# Mutations in a helical minibinder against an ArsR family regulator

The target is a bacterial transcriptional regulator of the ArsR family. The site is largely helical, with an aromatic patch bordered by loops and charged side chains.

Target sequence: MKTVITVPRQADICNIPCFEHDKVAAVQASLAKEESRLHELAEFYKLLGNTTRLRILLALDQRELCVCDIAHVLGLSLAATSHQLKLLRDQGWLRMRNDGRMVYYRLHSEYLVKAIKGDLTLLEAKAG

Starting binder, 63 residues: SEAEIEKEIDEAHDKLEKKLLKAQAKVKKKLGGKALELAIQAGILAFLFAYFRAVKKIRKRHQ

This is the structural model for those sequences.
């Protein structure tokens, strides 16, 4: 009995019969089991895959800065900077305080910066 | 409210941090050099992912 694999996707679905029926079906089943976890993992990696957010995290390492000073560090508008800070705050990496005149940010958890610094050290060791 | 969310996030961070520190203490007894460095990095990555998931779950409950 031939297993015909129906690809449930967009208009560019491959219309050639699959070459390795059993291998393809096994891979599809394996990936389907992980679908939710892969989505979560991809969302997590997206958080890290942004140079602006990495720069913010490093700039706040062991210091608190107002939004205006962070914007100067980044070379960005106040609006663009505030947007990035809100994303990091909503994910629990930053805390905000307002002293009535300025909005200040600090790291809530230093472990993300520790991981970034660890990776930077590994990159430096490879280059050396 | 945001204050309630932040309190729950604080609690999740503290719980996960305790687990991380306990695991680091065990690894430091067993490993050294490069193996220790890699194990510590792996542990921090696991913490970060667990924390990320915890925060998303907390935010979803308060929607």
């Amino acid at each position: 009995m031939k297993t015909v694999i129906t690809v449930p996707r967009q208009a560019d679905i491959c219309n050639i019969p699959c070459f390795e029926h059993d291998k393809v079906a096994a891979v599809q089943a394996s990936l389907a089991k992980e679908e939710s976890r892969l989505h979560e993992l991809a969302e997590f990696y997206k958080l890290l895959g942004n140079t602006t957010r990495l720069r913010i995290l490093l700039a706040l390492d062991q210091r608190e800065l107002c939004v205006c000073d962070i914007a100067h560090v980044l070379g960005l508008s106040l609006a663009a900077t505030s947007h990035q800070l809100k994303l990091l705050r909503d994910q629990g990496w930053l805390r905000m305080r307002n002293d009535g005149r300025m909005v200040y940010y600090r790291l809530h958890s230093e472990y993300l910066v520790k991981a970034i610094k660890g990776d930077l050290t590994l990159l430096e060791a490879k280059a050396g | 409210s945001e204050a309630e969310i932040e309190k729950e996030i604080d609690e999740a961070h503290d719980k996960l941090e305790k687990k991380l520190l306990k695991a680091q203490a065990k690894v430091k007894k067993k490993l050294g050099g490069k193996a220790l460095e890699l194990a510590i990095q792996a542990g921090i990555l696991a913490f970060l992912f667990a924390y990320f998931r915890a925060v998303k779950k907390i935010r979803k409950r308060h929607q």

The binder's first helix runs past target Arg89, Arg95, His108, Ser109 and Tyr111. Its second covers target Phe44, Trp93 and Leu112 and reaches Asp119. All structures and binding effects here are model predictions, and experiments might show otherwise.

## Glutamine 41 to histidine, leucine 48 to isoleucine

In the starting binder, Gln41 lies against target Gly118 and hydrogen-bonds to Asp119, while binder Leu48 sits among target Phe44, Trp93, Tyr111 and Leu112. With both mutations, predicted binding is far stronger, and this variant becomes the current lead.

His41 keeps the hydrogen bond and adds packing against target Ala115 and Asp119; Ile48 has the same neighbours as the leucine. A closer fit at either position could explain the gain.

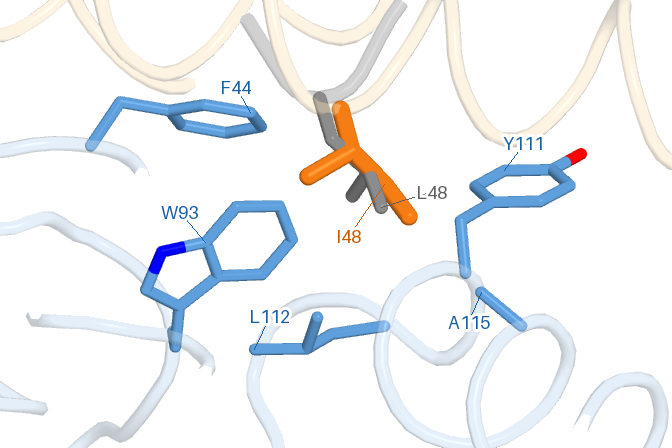
Leucine 48 to isoleucine beside target Phe44, Trp93 and Tyr111, with the old side chain gray, the new one orange and target residues blue. Throughout, dashed lines are the polar contacts of just the one model drawn; the text follows the consensus of the predictions, so the two can differ.

## Aspartate 10 to glutamate, phenylalanine 52 to proline

Binder Asp10 forms a salt bridge with target Arg95 and a hydrogen bond with His108. Binder Phe52 covers target Glu43, Phe44, Leu47 and Gln91. The variant underperforms badly in silico.

It cannot be placed reliably on the target, so there are no contacts to read. Proline lacks the amide hydrogen a helix needs and removes an aromatic face, making it the likelier cause.

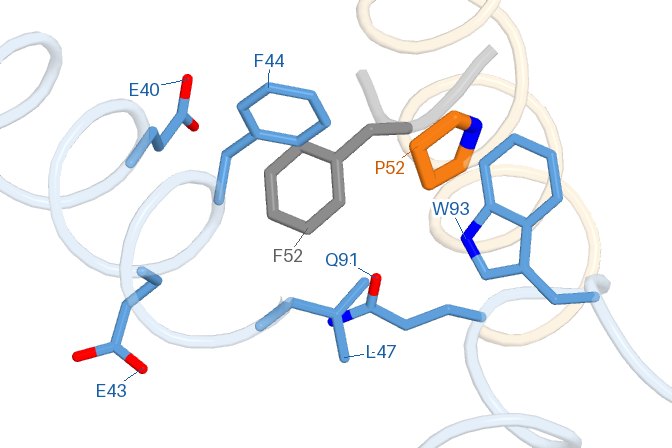
Phenylalanine 52 to proline, with target Glu43, Phe44 and Gln91.

## Glutamate 2 to methionine, isoleucine 48 to methionine

In the current lead, Glu2 has no stable partner, whereas Ile48 nestles in the target's aromatic patch. The predicted effect of the two methionines is strongly negative.

Met2 finds no partner either. Met48 leaves target Tyr111 and reaches the target's Leu48 and Ala115, suggesting that a long, flexible chain fits here less well than a compact one.

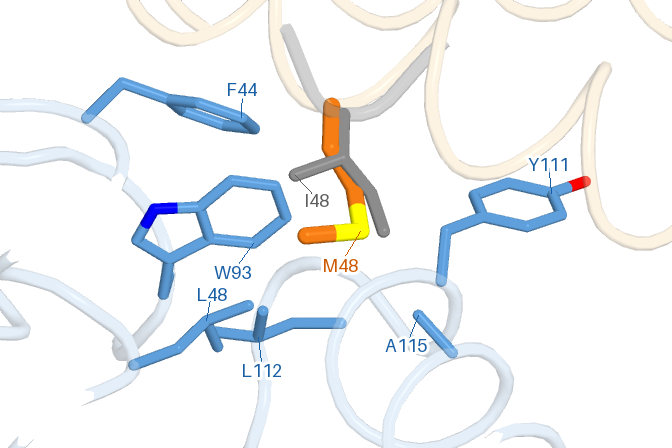
Isoleucine 48 to methionine, with target Phe44, Leu48, Trp93 and Tyr111.

## Isoleucine 44 to tyrosine

Binder Ile44 rests on target Tyr111, Lys114 and Ala115. Tyrosine is predicted to boost binding, and it joins the current lead.

The ring meets the same residues, probably covering them more fully, with a hydroxyl that tolerates solvent. A close approach between binder Glu17 and target Glu110, both negative, also disappears.

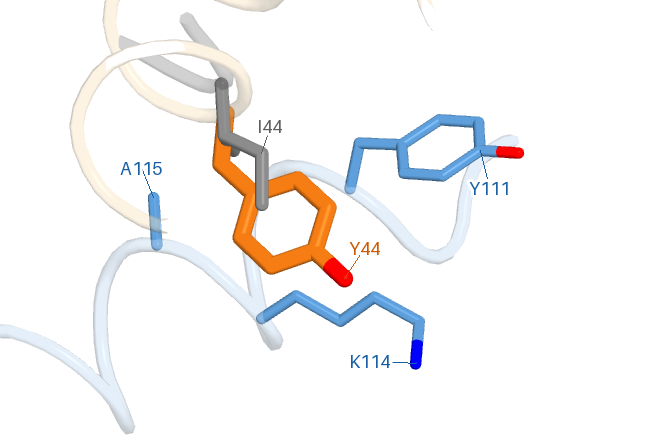
Isoleucine 44 to tyrosine, with target Tyr111, Lys114 and Ala115.

## Isoleucine 48 to leucine, phenylalanine 49 to isoleucine

Binder Ile48 and Phe49 both touch target Phe44, and the phenylalanine also reaches target Leu41. Predicted binding is much weaker after these mutations.

The restored leucine keeps the isoleucine's partners, but Ile49 loses target Leu41. The cost may come from the missing ring, the altered branching at position 48, or both.

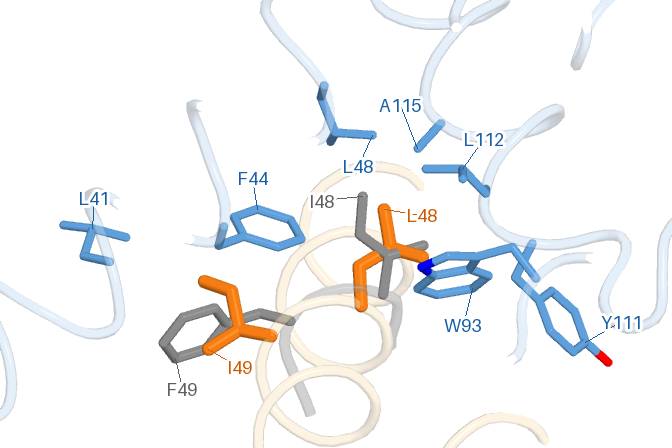
Isoleucine 48 to leucine and phenylalanine 49 to isoleucine, with target Leu41, Phe44 and Trp93.

## Histidine 13 to tyrosine, leucine 38 to lysine

Binder His13 hydrogen-bonds to target Ser109 and leans on Tyr111, while binder Leu38 only grazes target Leu122. Together the mutations are predicted to diminish binding sharply.

Tyr13 preserves the histidine's contacts, Lys38 makes no lasting ones, and binder Glu6 loses its packing against target Arg95. These modest changes do not explain so large a drop.

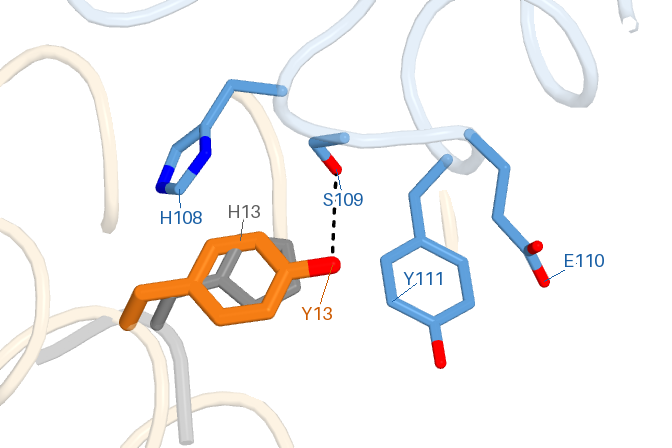
Histidine 13 to tyrosine, with target His108, Ser109 and Tyr111.

## Phenylalanine 47 to glutamine

Binder Phe47 lies against target Tyr111. The glutamine variant underperforms the current lead in silico.

Gln47 still touches that tyrosine, but binder His13 no longer does, and binder Glu17 comes close to target Glu110. The phenyl ring probably offers a better nonpolar surface and helps organize its neighbours.

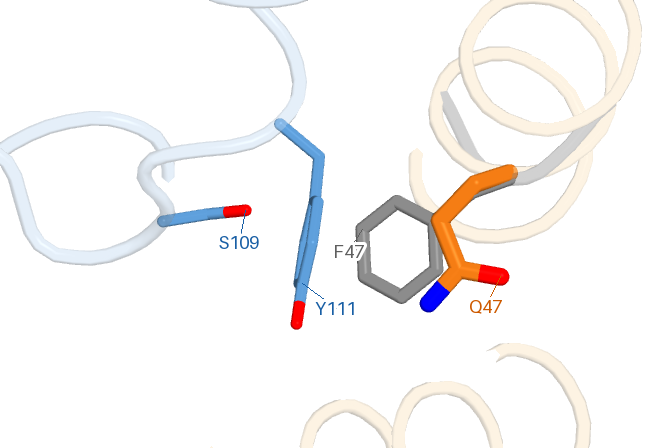
Phenylalanine 47 to glutamine, with target Ser109 and Tyr111.

## Histidine 13 to arginine, phenylalanine 49 to methionine

Binder His13 spans target Ser109 and Tyr111, and binder Phe49 spans target Leu41 and Phe44. Replacing both has a negative predicted effect.

Arg13 shifts its hydrogen bonding to target His108, and Met49 retains only target Phe44. Target Tyr111 loses packing from binder positions 13 and 48 and its hydrogen bond from binder Glu17. A looser hold on that ring may contribute, though the mutations cannot be separated.

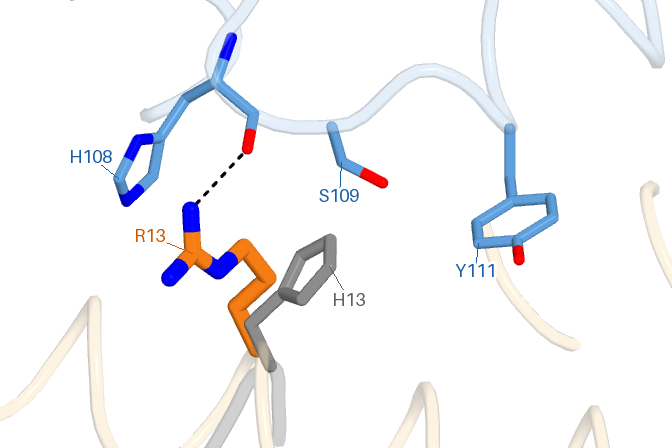
Histidine 13 to arginine, with target His108, Ser109 and Tyr111.

## Histidine 13 to tyrosine, arginine 59 to lysine

Here binder His13, the partner of target Ser109, changes along with binder Arg59, which hydrogen-bonds to the backbone of target Asp90. Predicted binding is weaker.

Lys59 reproduces the arginine's contacts. Tyr13 gains target His108 but lacks the Ser109 hydrogen bond; binder Glu6 also loses its salt bridge to target Arg89, and binder Ile48 its contact with target Tyr111. Every replacement of His13 so far accompanies a loss, hinting that the smaller ring fits best, but none is tested alone.

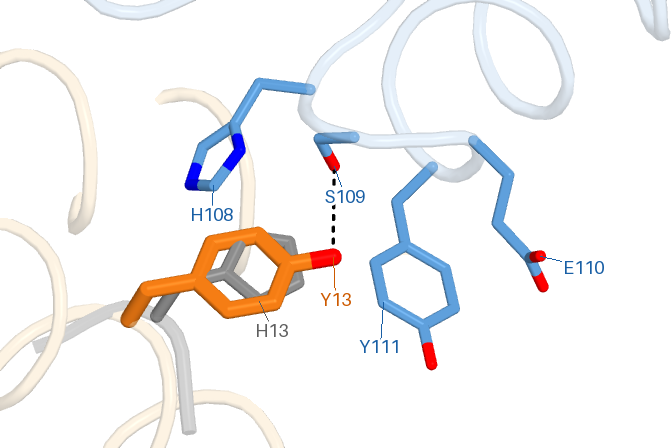
Histidine 13 to tyrosine, with target His108, Ser109, Glu110 and Tyr111.

## Isoleucine 9 to glutamate, leucine 45 to histidine

Binder Ile9 merely brushes target Arg95, as binder Leu45 does target Ala115 and Asp119. This variant outperforms the current lead in silico and replaces it.

Glu9 forms a salt bridge with target Arg95, while His45 settles on target Ala115 and hydrogen-bonds to Asp119. Binder Glu2 and Glu6 gain salt bridges to target Arg89 and Arg95, respectively. Each mutation gives a charged target residue a polar partner in place of a marginal hydrophobic one, so both plausibly help.

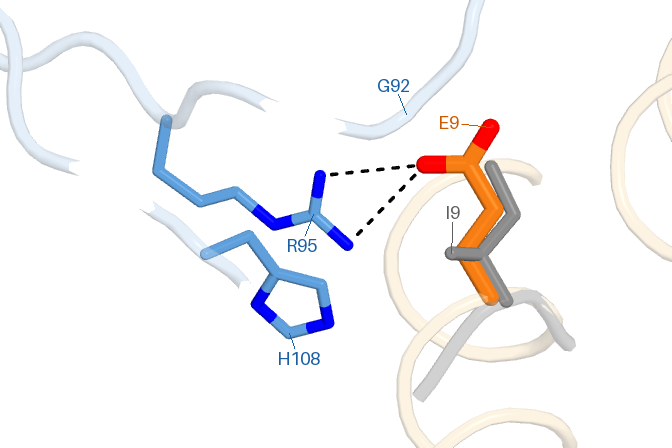
Isoleucine 9 to glutamate, with target Gly92, Arg95 and His108.

## Glutamate 2 to tyrosine, phenylalanine 52 to methionine

Binder Glu2 now pairs with target Arg89, and binder Phe52 contacts target Glu43, Phe44 and Gln91. The predicted effect is about neutral, and neither mutation is kept.

Tyr2 lies along target Arg89 and hydrogen-bonds to Asp90. Met52 trades target Gln91 for Trp93. The new contacts may offset lost ones, which include the salt bridge from binder Glu6 to target Arg95.

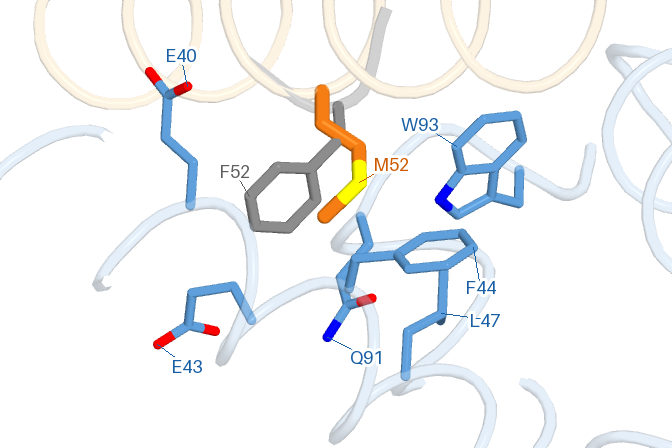
Phenylalanine 52 to methionine, with target Glu43, Phe44, Gln91 and Trp93.

## Glutamate 9 to aspartate, leucine 20 to proline

Binder Glu9 bridges to target Arg95, and binder Leu20 flanks target Tyr111. These mutations are predicted to diminish binding greatly.

Asp9 loses the salt bridge, and Pro20 has no persistent contact. Aspartate may be too short, and proline may distort the first helix, which would fit the contacts lost as far away as binder Val55 and Arg59.

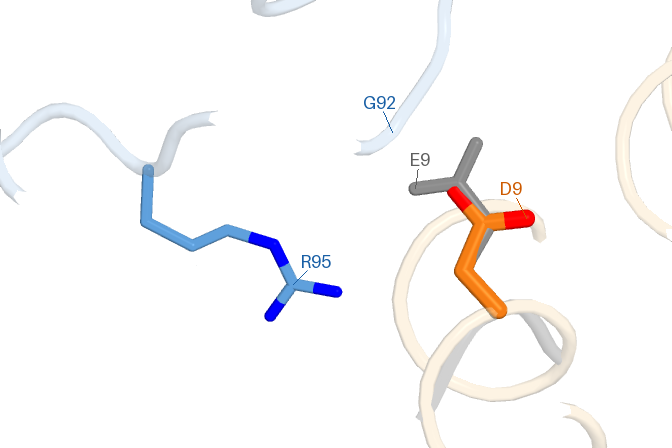
Glutamate 9 to aspartate, with target Gly92 and Arg95.

## Glutamate 2 to leucine, valine 55 to serine

Binder Glu2 forms an ion pair with target Arg89, while binder Val55 sits over target Gln91 and Gly92. Predicted binding is essentially unchanged, so the current lead stays.

Leu2 hardly reaches the arginine, and Ser55 hydrogen-bonds to the backbone of target Gln91. Salt bridges from binder Glu6 to target Arg95 and binder Arg59 to target Asp90 disappear, while packing around target His108 grows. Those ion pairs seem replaceable.

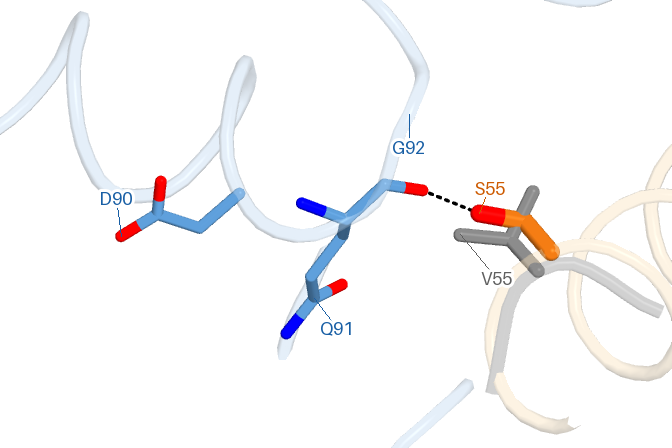
Valine 55 to serine, with target Asp90, Gln91 and Gly92.

## Isoleucine 48 to tryptophan

Binder Ile48 is surrounded by target Phe44, Trp93, Tyr111 and Leu112. On its own, tryptophan has a large negative predicted effect.

Like methionine, it gives up target Tyr111 and reaches the target's Leu48. The pocket appears poorly shaped for a larger side chain, however hydrophobic.

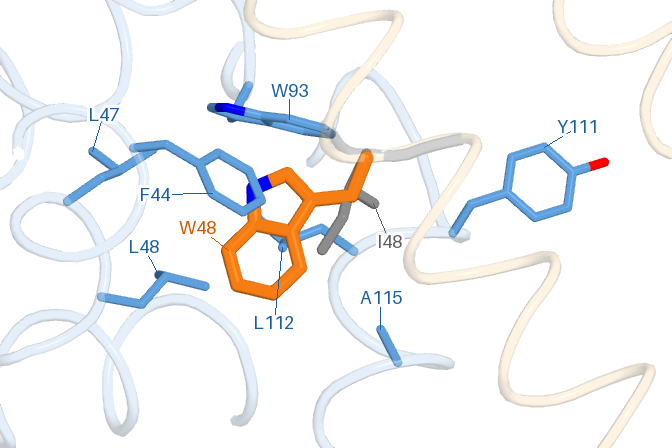
Isoleucine 48 to tryptophan, with target Phe44, Leu48, Trp93 and Leu112.

## Leucine 38 to phenylalanine, isoleucine 48 to valine

Binder Leu38 skims target Leu122 at the rim, and binder Ile48 occupies the central pocket. In silico, the variant roughly matches the current lead and is not carried forward.

Phe38 finds no steady partner. Val48 loses target Tyr111 but retains Phe44, Trp93 and Leu112, so losing that tyrosine contact is unlikely to explain the methionine and tryptophan results alone. The compact, beta-branched shape shared by valine and isoleucine probably matters more.

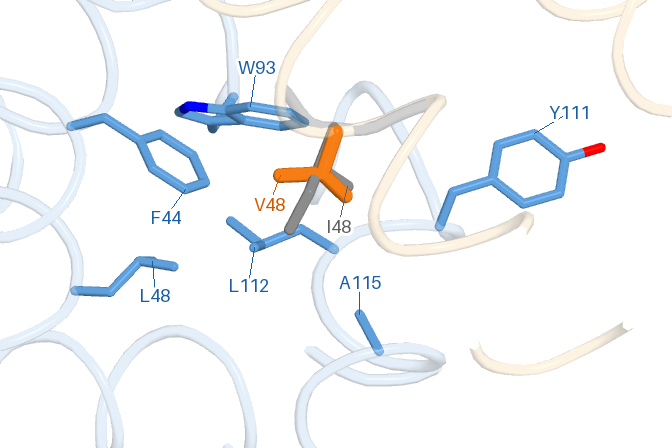
Isoleucine 48 to valine, with target Phe44, Trp93, Tyr111 and Leu112.

## Histidine 41 to asparagine, tyrosine 44 to arginine

Binder His41 contacts target Ala115, Gly118 and Asp119, and binder Tyr44 covers target Tyr111, Lys114 and Ala115. Changing both weakens predicted binding, and the current lead is retained.

Asn41 keeps the hydrogen bond to target Asp119 but loses Ala115. Arg44 leaves target Tyr111 and puts a positive charge beside Lys114. Repulsion and reduced packing are both plausible causes.

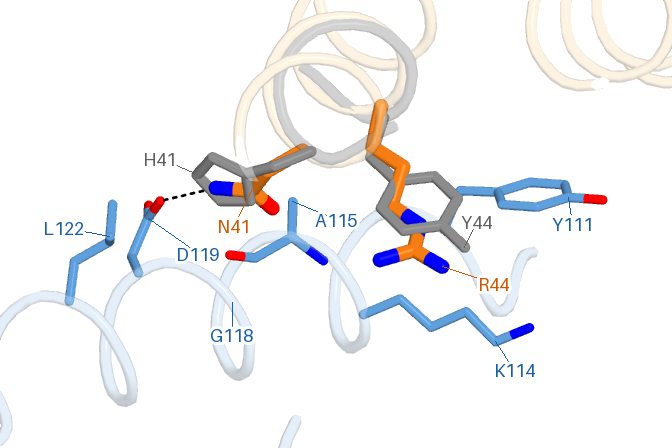
Histidine 41 to asparagine and tyrosine 44 to arginine, with target Tyr111, Lys114, Ala115 and Asp119.

## The best design and what the target favors

The best design is the variant that adds isoleucine 9 to glutamate and leucine 45 to histidine to the retained His41, Tyr44 and Ile48. Its interface is modelled with confidence, and its predicted binding is far stronger than the starting binder's.

Final sequence: SEAEIEKEEDEAHDKLEKKLLKAQAKVKKKLGGKALELAIHAGYHAFIFAYFRAVKKIRKRHQ

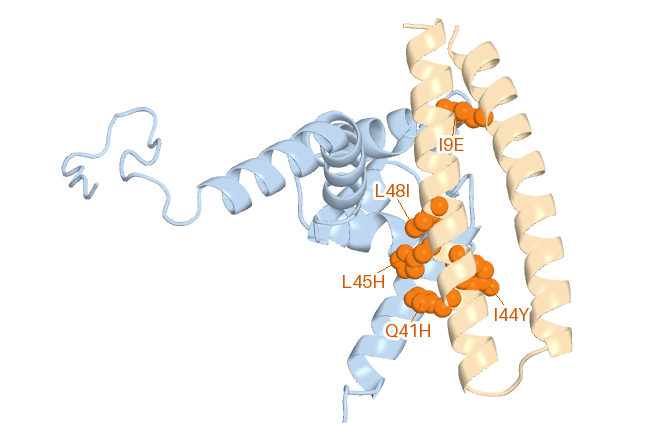
The final complex, with the target pale blue, the binder pale orange and side chains that differ from the start as orange spheres.

At the centre, the predictions favor a compact, beta-branched residue at binder position 48, facing target Phe44, Trp93 and Leu112. Around target Tyr111, they favor aromatic rings at binder positions 44 and 47, each supported by a single mutation. Keeping binder His13 and Phe49 also looks preferable, although that evidence comes from paired changes.

Around this core, the predictions favor matched polar groups: glutamate at binder position 9, alongside Glu6 and Asp10, for target Arg95, and histidines at binder positions 41 and 45 for target Asp119. Binder positions 2 and 55 appear tolerant, and position 52 accepts methionine. The predictions argue against long or bulky side chains at position 48 and, with less direct evidence, against proline in either helix or positive charge beside target Lys114.